Mutations at the interface between a minibinder and a Leptospira cyclase domain

The surface covered by the binder comprises an exposed β-strand and the neighbouring helices and loops of an adenylate/guanylate cyclase catalytic domain protein from Leptospira interrogans. The 66-residue minibinder pairs its second strand with the target's strand and lays its helix alongside. All structures and effects on binding described here are computed, and none is measured.

Target sequence: MIPSFWNLEIGIGINTGSVILGTVGSERRIDTTVIGDAVDLSSGLRSLTALYKSKILISHHTYLRLHRMSEIGIRMIDSVILKERDQAVDIYEVIESDPESIKEFKLKTLELLSQGILEYKSKRFDEAAKIFRQLYREEPKDFISMIYLKRCKLYSSKPPDENWDGVFRFQTK

Starting binder sequence: MEEEEDDSDDVDIAIKLAILLYKKLKEALKEKPKPKEKEVKVYKVKEGDDEVVVIMIFVYGLDEKR

Here is the predicted structure of the unmutated complex.
Amino acid sequence: MIPSFWNLEIGIGINTGSVILGTVGSERRIDTTVIGDAVDLSSGLRSLTALYKSKILISHHTYLRLHRMSEIGIRMIDSVILKERDQAVDIYEVIESDPESIKEFKLKTLELLSQGILEYKSKRFDEAAKIFRQLYREEPKDFISMIYLKRCKLYSSKPPDENWDGVFRFQTK
Amino acid sequence: MEEEEDDSDDVDIAIKLAILLYKKLKEALKEKPKPKEKEVKVYKVKEGDDEVVVIMIFVYGLDEKR
């Protein structure tokens, strides 16, 4: 299965929000740039594509503005606080760029994945792990299942705090 | 609060654009590596004043063997 060393891949992060239009540059070159929290979040989502082995990730800010969701394969995959941030974001994956067999698998397993995430957020890590193990064994290229399986194993042995909100916090380092 | 057609269509269009860009860039990468690992521009899709759809694109190698 394999070799990743001849493959280049593309990751796309999409967020919607307020930005600041600024000018950057010197006397000879002045460029308009876009800065702000919405840009940083989009960049974080783009970085997560490599971790999740996903192609296109969007925030809930973008997801909630879709009117034609039935025309686009999209699934919720995680709730996180990214490095150097303090607000949770729900992450959705656009699966339309996956190979057809992978897209079909992700569509057919939407409800089972959601059930696994619900068990996980409810701190029922053994039950969640059973679900993610099933998903991963059936399709290892749907890598979010392995990420959750590792989290379930960690939290079974070292449970999160009693007041844990089900949000995975990436460490700042 | 006039986010009826502009707001909804802008995001729907942005996601369809992202899907198309993925396909086109993936095809381009098969030829010769031209793009480097770099951040690609933010695109303003909505014509409203307050919010924009931000699309970040990154091309990276799957080979981590160094």

Each variant is built on, and compared with, the working design, which is initially the starting binder. Residues belong to the binder unless assigned to the target.

If S8I and E51D are made, the binder is predicted to bind about equally well. In the helix, isoleucine forfeits the hydrogen bond from S8 to target H67. On the second strand, the shorter D51 keeps the salt bridge to target R65 and adds a hydrogen bond to target S18, so loss and gain may offset one another.

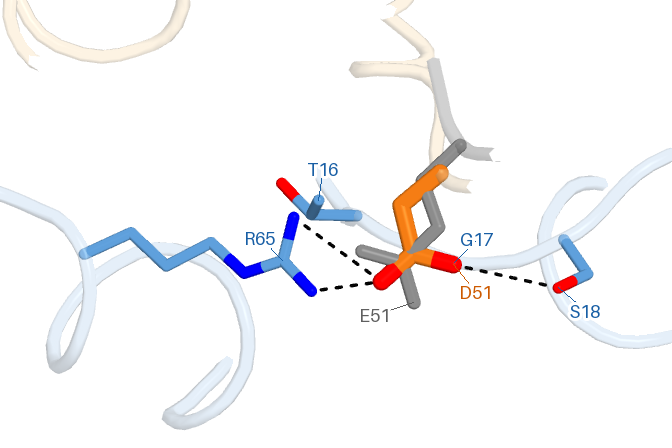
E51D beside target G17, S18 and R65, with the old side chain gray, the new one orange and target residues blue. The close-ups each come from a single predicted structure, whose polar contacts are dashed; the discussion ignores those that don't recur across predictions.

Upon Y22M, the complex is predicted to form less readily. Y22 extends from the helix to hydrogen-bond with target E9 and rest against target I10, K55 and S97. The variant cannot be placed reliably, but methionine lacks both the ring and the hydroxyl that presumably suit this partly polar patch.

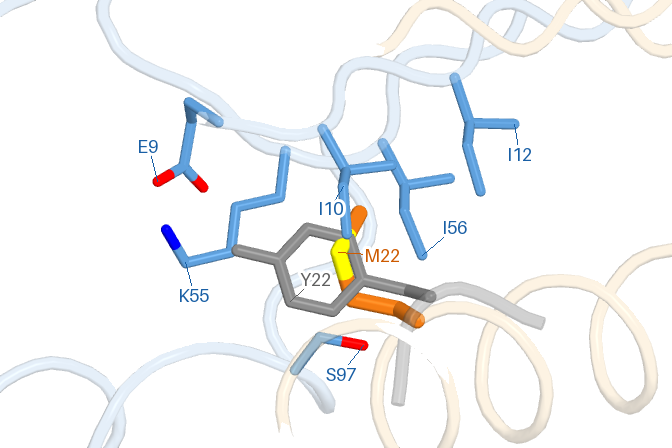
Y22M with target E9, I10, K55 and S97.

Together, I15W and M56H push predicted binding sharply downward, leaving the binding mode uncertain. I15 of the helix normally nestles among target L66, I72 and V94, while M56 on the second strand lies against target S42, S43 and R46. Tryptophan may be too large for its hydrophobic site, although histidine could also contribute.

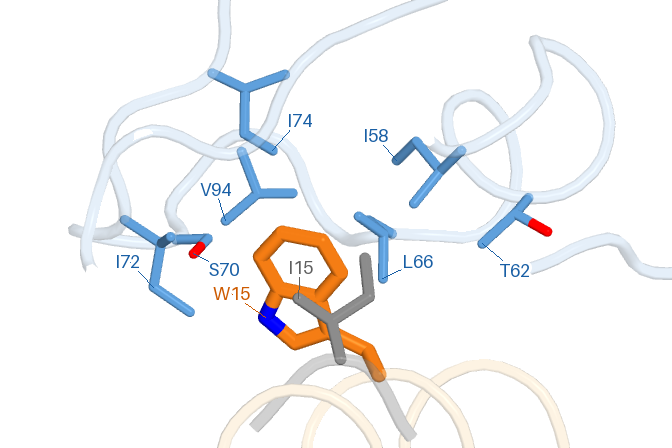
I15W with target L66, I72 and V94.

Our model suggests that E39Q with D63F hardly affects recognition of the target. Removing the charge from the first strand ends the salt bridge to target R46. In the terminal loop, where D63 only grazes target S4 and F5, phenylalanine meets target W6. The aromatic contact may compensate, or both sites may matter little.

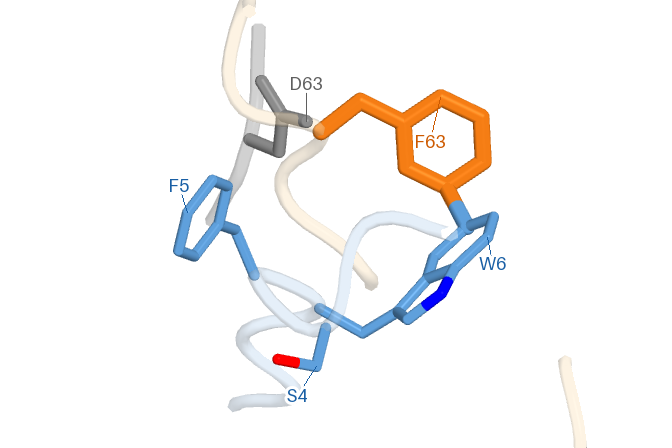
D63F with target S4, F5 and W6.

If V54L is made, the binder is expected to bind about as well as before. The strand's backbone still bonds to target N15 and S42, while the longer side chain keeps target V39 and exchanges its contact with target S42 for target V19 and A38. Either aliphatic residue appears to fit.

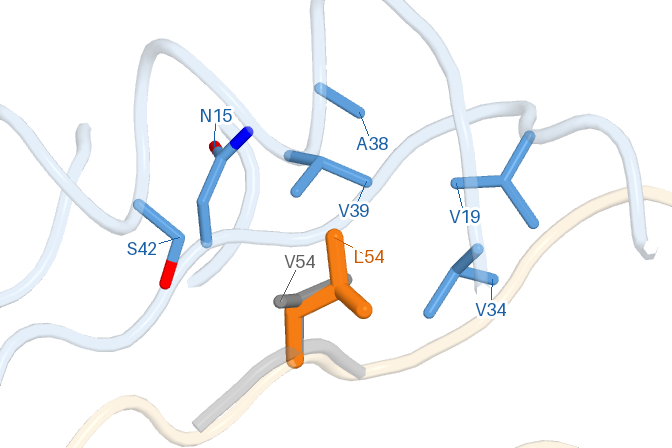
V54L with target V19, A38, V39 and S42.

Upon K26T and F58V, the modelled complex forms about as readily. Threonine gives up the helix's salt bridge to target E9 and scarcely reaches target I10. Valine preserves the strand's pairing with target G11 and its contact with target R46, though E39 loses its salt bridge to that arginine. Neither the lysine nor the phenyl ring seems essential.

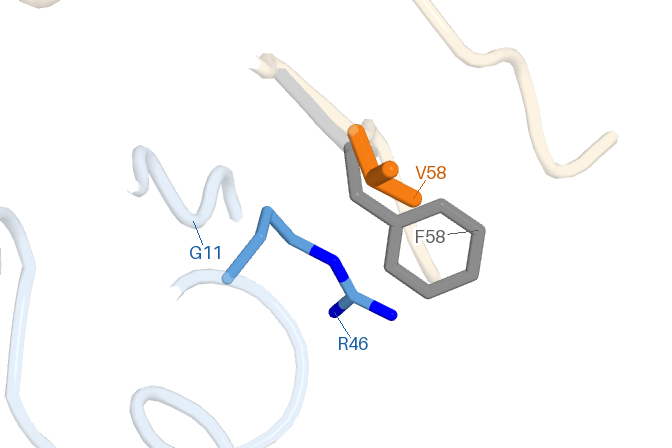
F58V with target G11 and R46.

The combination of E4D and A18L drives predicted binding steeply downward and yields no dependable arrangement of the complex. E4, in the opening loop, has no lasting contact, whereas A18 faces target I12 from the helix. Crowding by leucine is the likelier explanation, though the mutations are not separated.

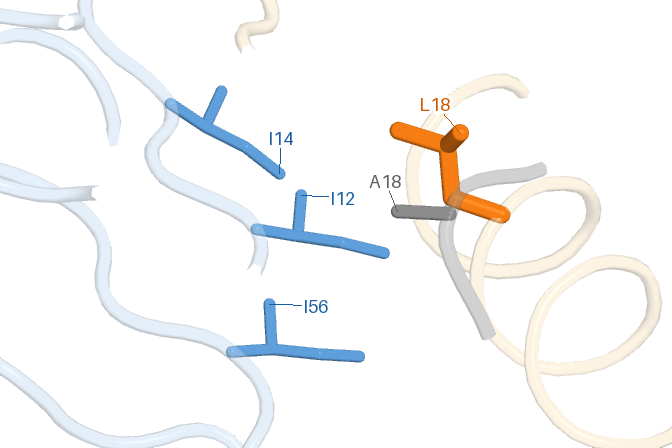
A18L with target I12, I14 and I56.

Our model suggests that E4K with D7E leaves recognition essentially unchanged. D7 only brushes target R65, and neither new residue holds a contact, consistent with an opening loop that contributes little to the interface.

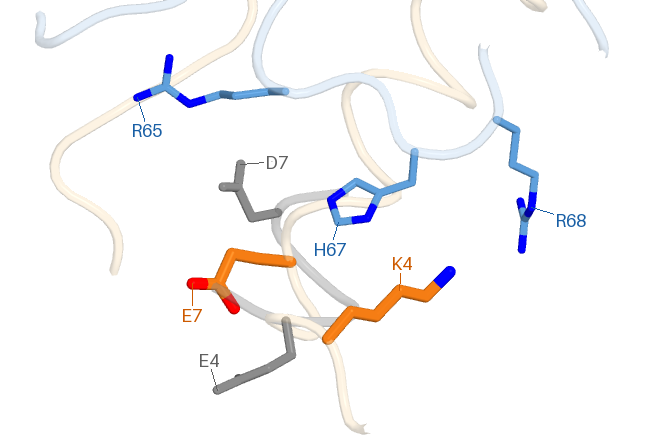
D7E and E4K with target R65, H67 and R68.

If A18P and F58T are made, the binder is predicted to bind far worse, with no trustworthy placement. Proline removes a backbone hydrogen-bond donor and may distort the helix where it meets target I12. Threonine, replacing the ring beside target R46, resembles the tolerated valine in shape, so suspicion falls mainly on proline.

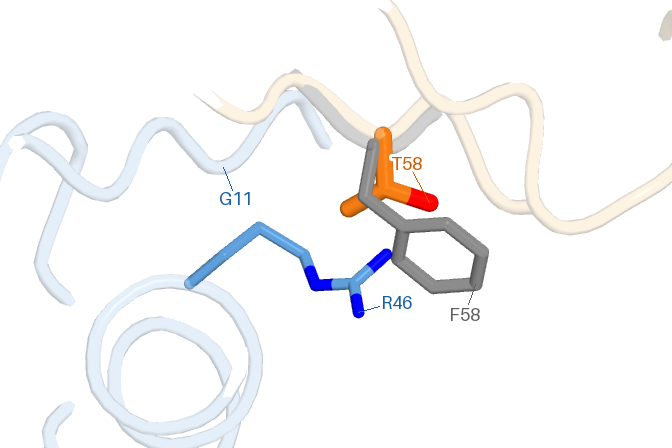
F58T with target G11 and R46.

Upon L62V and D63G, the complex is predicted to form more readily. Just beyond the second strand, V62 retains leucine's contacts with target N7 and E9 and adds a backbone hydrogen bond to target N7. G63 relinquishes the faint contact with target S4 and F5. Valine's preference for strands and glycine's flexibility may each help extend the pairing. Both mutations enter the working design.

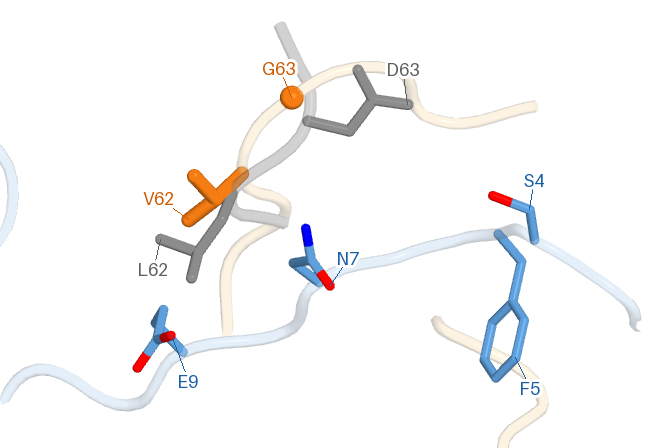
L62V and D63G with target S4, F5, N7 and E9.

In combination, E47R and F58H push computed binding upward. Position 47, on the first strand, holds no stable contact before or after, though arginine brings a like charge near target R65. H58 keeps the pairing with target G11 and the contact with target R46, and adds hydrogen bonds to target T49 and the target R46 backbone. A polar ring plausibly suits this site, although its effect is not isolated. Both mutations are carried forward.

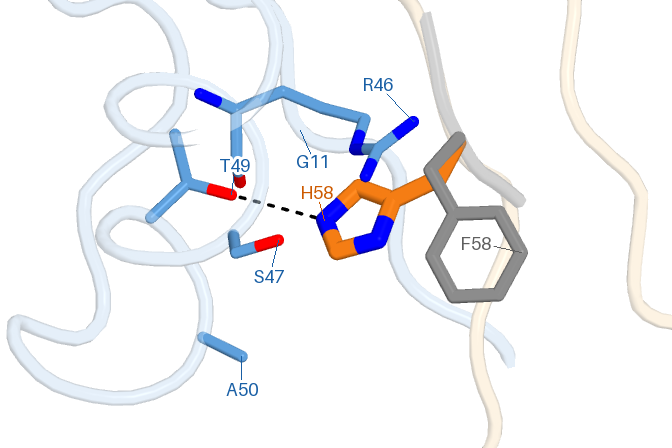
F58H with target G11, R46 and T49.

Our model suggests that M56N enhances recognition of the target. Like methionine, asparagine pairs with target G13 and lies against target S42, S43 and R46, but its amide also hydrogen-bonds to target S42 and R46. V54 loses its backbone bond to target S42, while V40 and V53 gain contacts with target R46 and T16, respectively. A compact amide appears well matched to these polar neighbours, and N56 joins the working design.

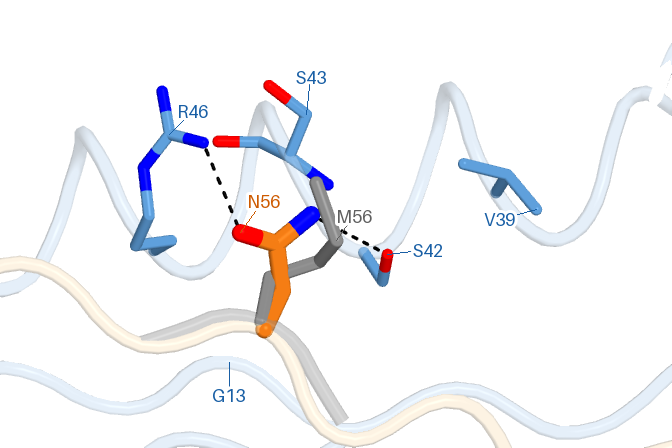
M56N with target G13, S42, S43 and R46.

If P33R and Y60L are made, the binder is expected to bind far worse. Near the end of the second strand, leucine keeps the backbone pairing with target E9 but loses tyrosine's side-chain contacts with target E9, I10 and A50. Loop position 33 makes no persistent contact in either form, yet nearby P35 leaves target L8, so removing the proline may also unsettle the loop.

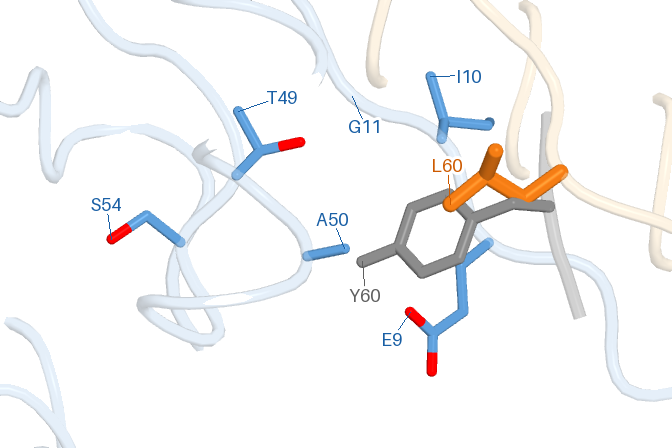
Y60L with target E9, I10 and A50.

Upon I15W and K26W, the complex is predicted to form far less readily, and its geometry is unresolved. These helix mutations replace the isoleucine among target L66, I72 and V94 and the lysine that bridges to target E9. Both variants containing W15 fare very poorly, which points to overfilling of its site, although it is never examined alone.

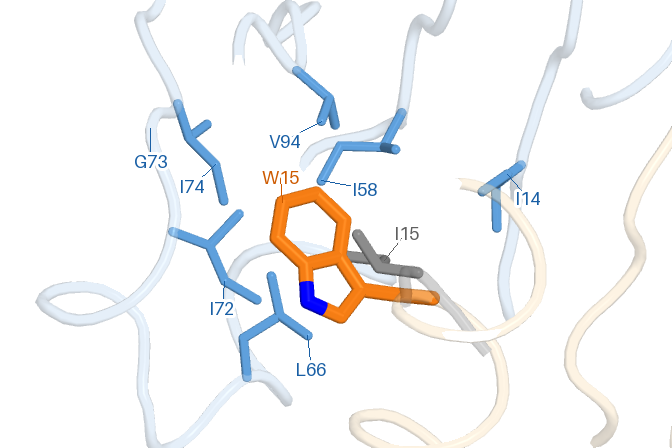
I15W with target I14, L66, I72 and V94.

Jointly, I19V and G61A move predicted binding downward. On the helix, the shorter V19 still touches target E96 but no longer reaches target V94. At the end of the second strand, alanine, like glycine, only skims target N7 and L8. The lost hydrophobic contact is a plausible cause, but a cost from restricting the glycine backbone cannot be excluded.

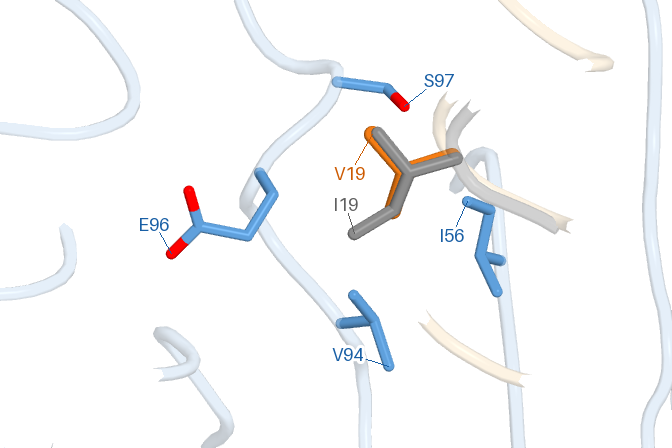
I19V with target V94 and E96.

Our model suggests that S8E with Y60L greatly hinders recognition. Glutamate abandons the serine's hydrogen bonds to target H67, D12 no longer rests against target R68, and L60 again lacks tyrosine's side-chain contacts. Weakening opposite ends of the interface together may account for the size of the decline, since the earlier S8I variant tolerates losing the serine.

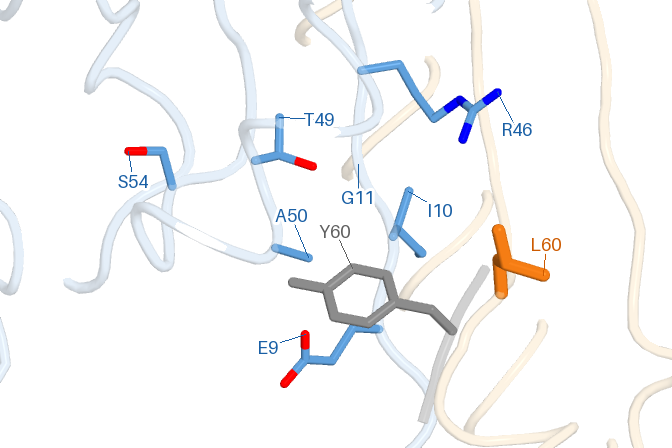
Y60L with target E9, I10, R46 and A50.

If L29E and Y60L are made, the binder is predicted to bind about equally well. L60 retains only its backbone pairing. Late in the helix, E29 exchanges leucine's contact with target I10 for target N7, stays against target L8 and hydrogen-bonds to its backbone, as K26 now also does. H58 gains a contact with target I10. These additions may make up for the missing ring.

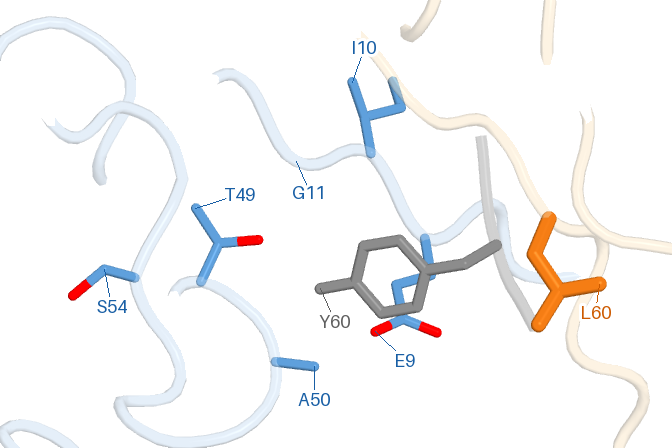
Y60L with target E9, I10, T49 and A50.

Upon Y60L alone, the modelled complex forms less readily. Pairing with target E9 persists, but the side-chain contacts with target E9, I10 and A50 disappear, and S8 loses its backbone bond to target H67. A new bond from H58 to the target G11 backbone seems insufficient to compensate. Leucine thus carries a cost of its own, which P33R and S8E appear to deepen and L29E to offset.

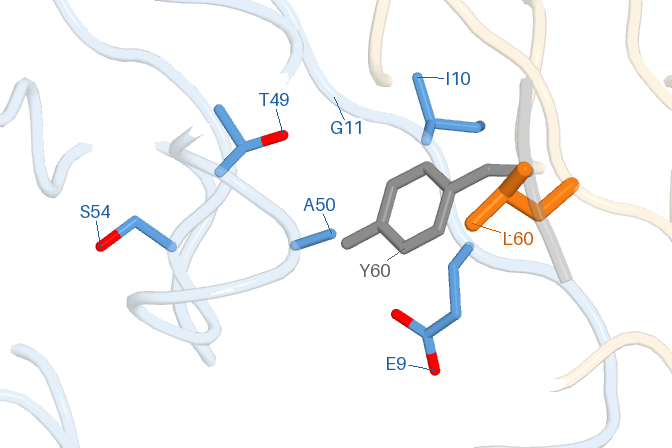
Y60L with target E9, I10, G11 and A50.

The best design overall is the working design carrying E47R, M56N, H58 in place of F58, L62V and D63G. It is predicted to bind far better than the starting binder, with a confidently modelled interface.

Final binder sequence: MEEEEDDSDDVDIAIKLAILLYKKLKEALKEKPKPKEKEVKVYKVKRGDDEVVVINIHVYGVGEKR

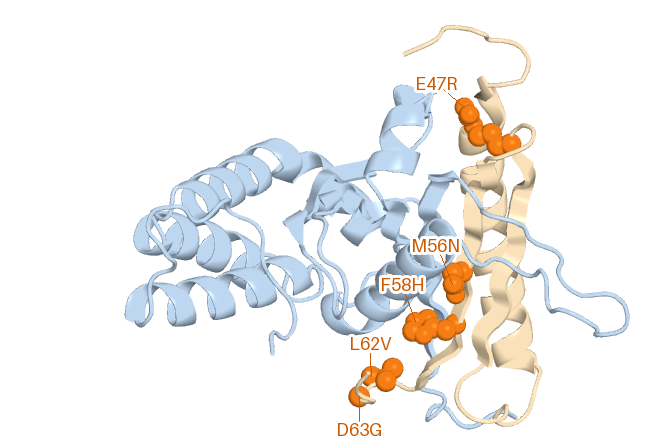
The final complex, with the target pale blue, the binder pale orange and side chains that differ from the start as orange spheres.

The predictions favor a binder whose strand pairs with the target backbone from N7 to V19. Along that strand, they favor an acid at position 51 beside target R65, valine or leucine at 54, a compact amide at 56 for target S42 and R46, and tyrosine at 60 against target E9, I10 and A50. Histidine at 58 and valine followed by glycine at 62 and 63 are also favored, on the evidence of paired mutations.

On the helix, the predictions favor keeping isoleucine at 15 and 19 against the hydrophobic patch around target V94, alanine at 18 facing target I12, and tyrosine at 22 over target I10. The opening loop and the salt bridges from positions 26 and 39 appear more forgiving. The changes to avoid are methionine at 22, uncompensated leucine at 60 and, by inference from double mutations, tryptophan at 15 and leucine or proline at 18.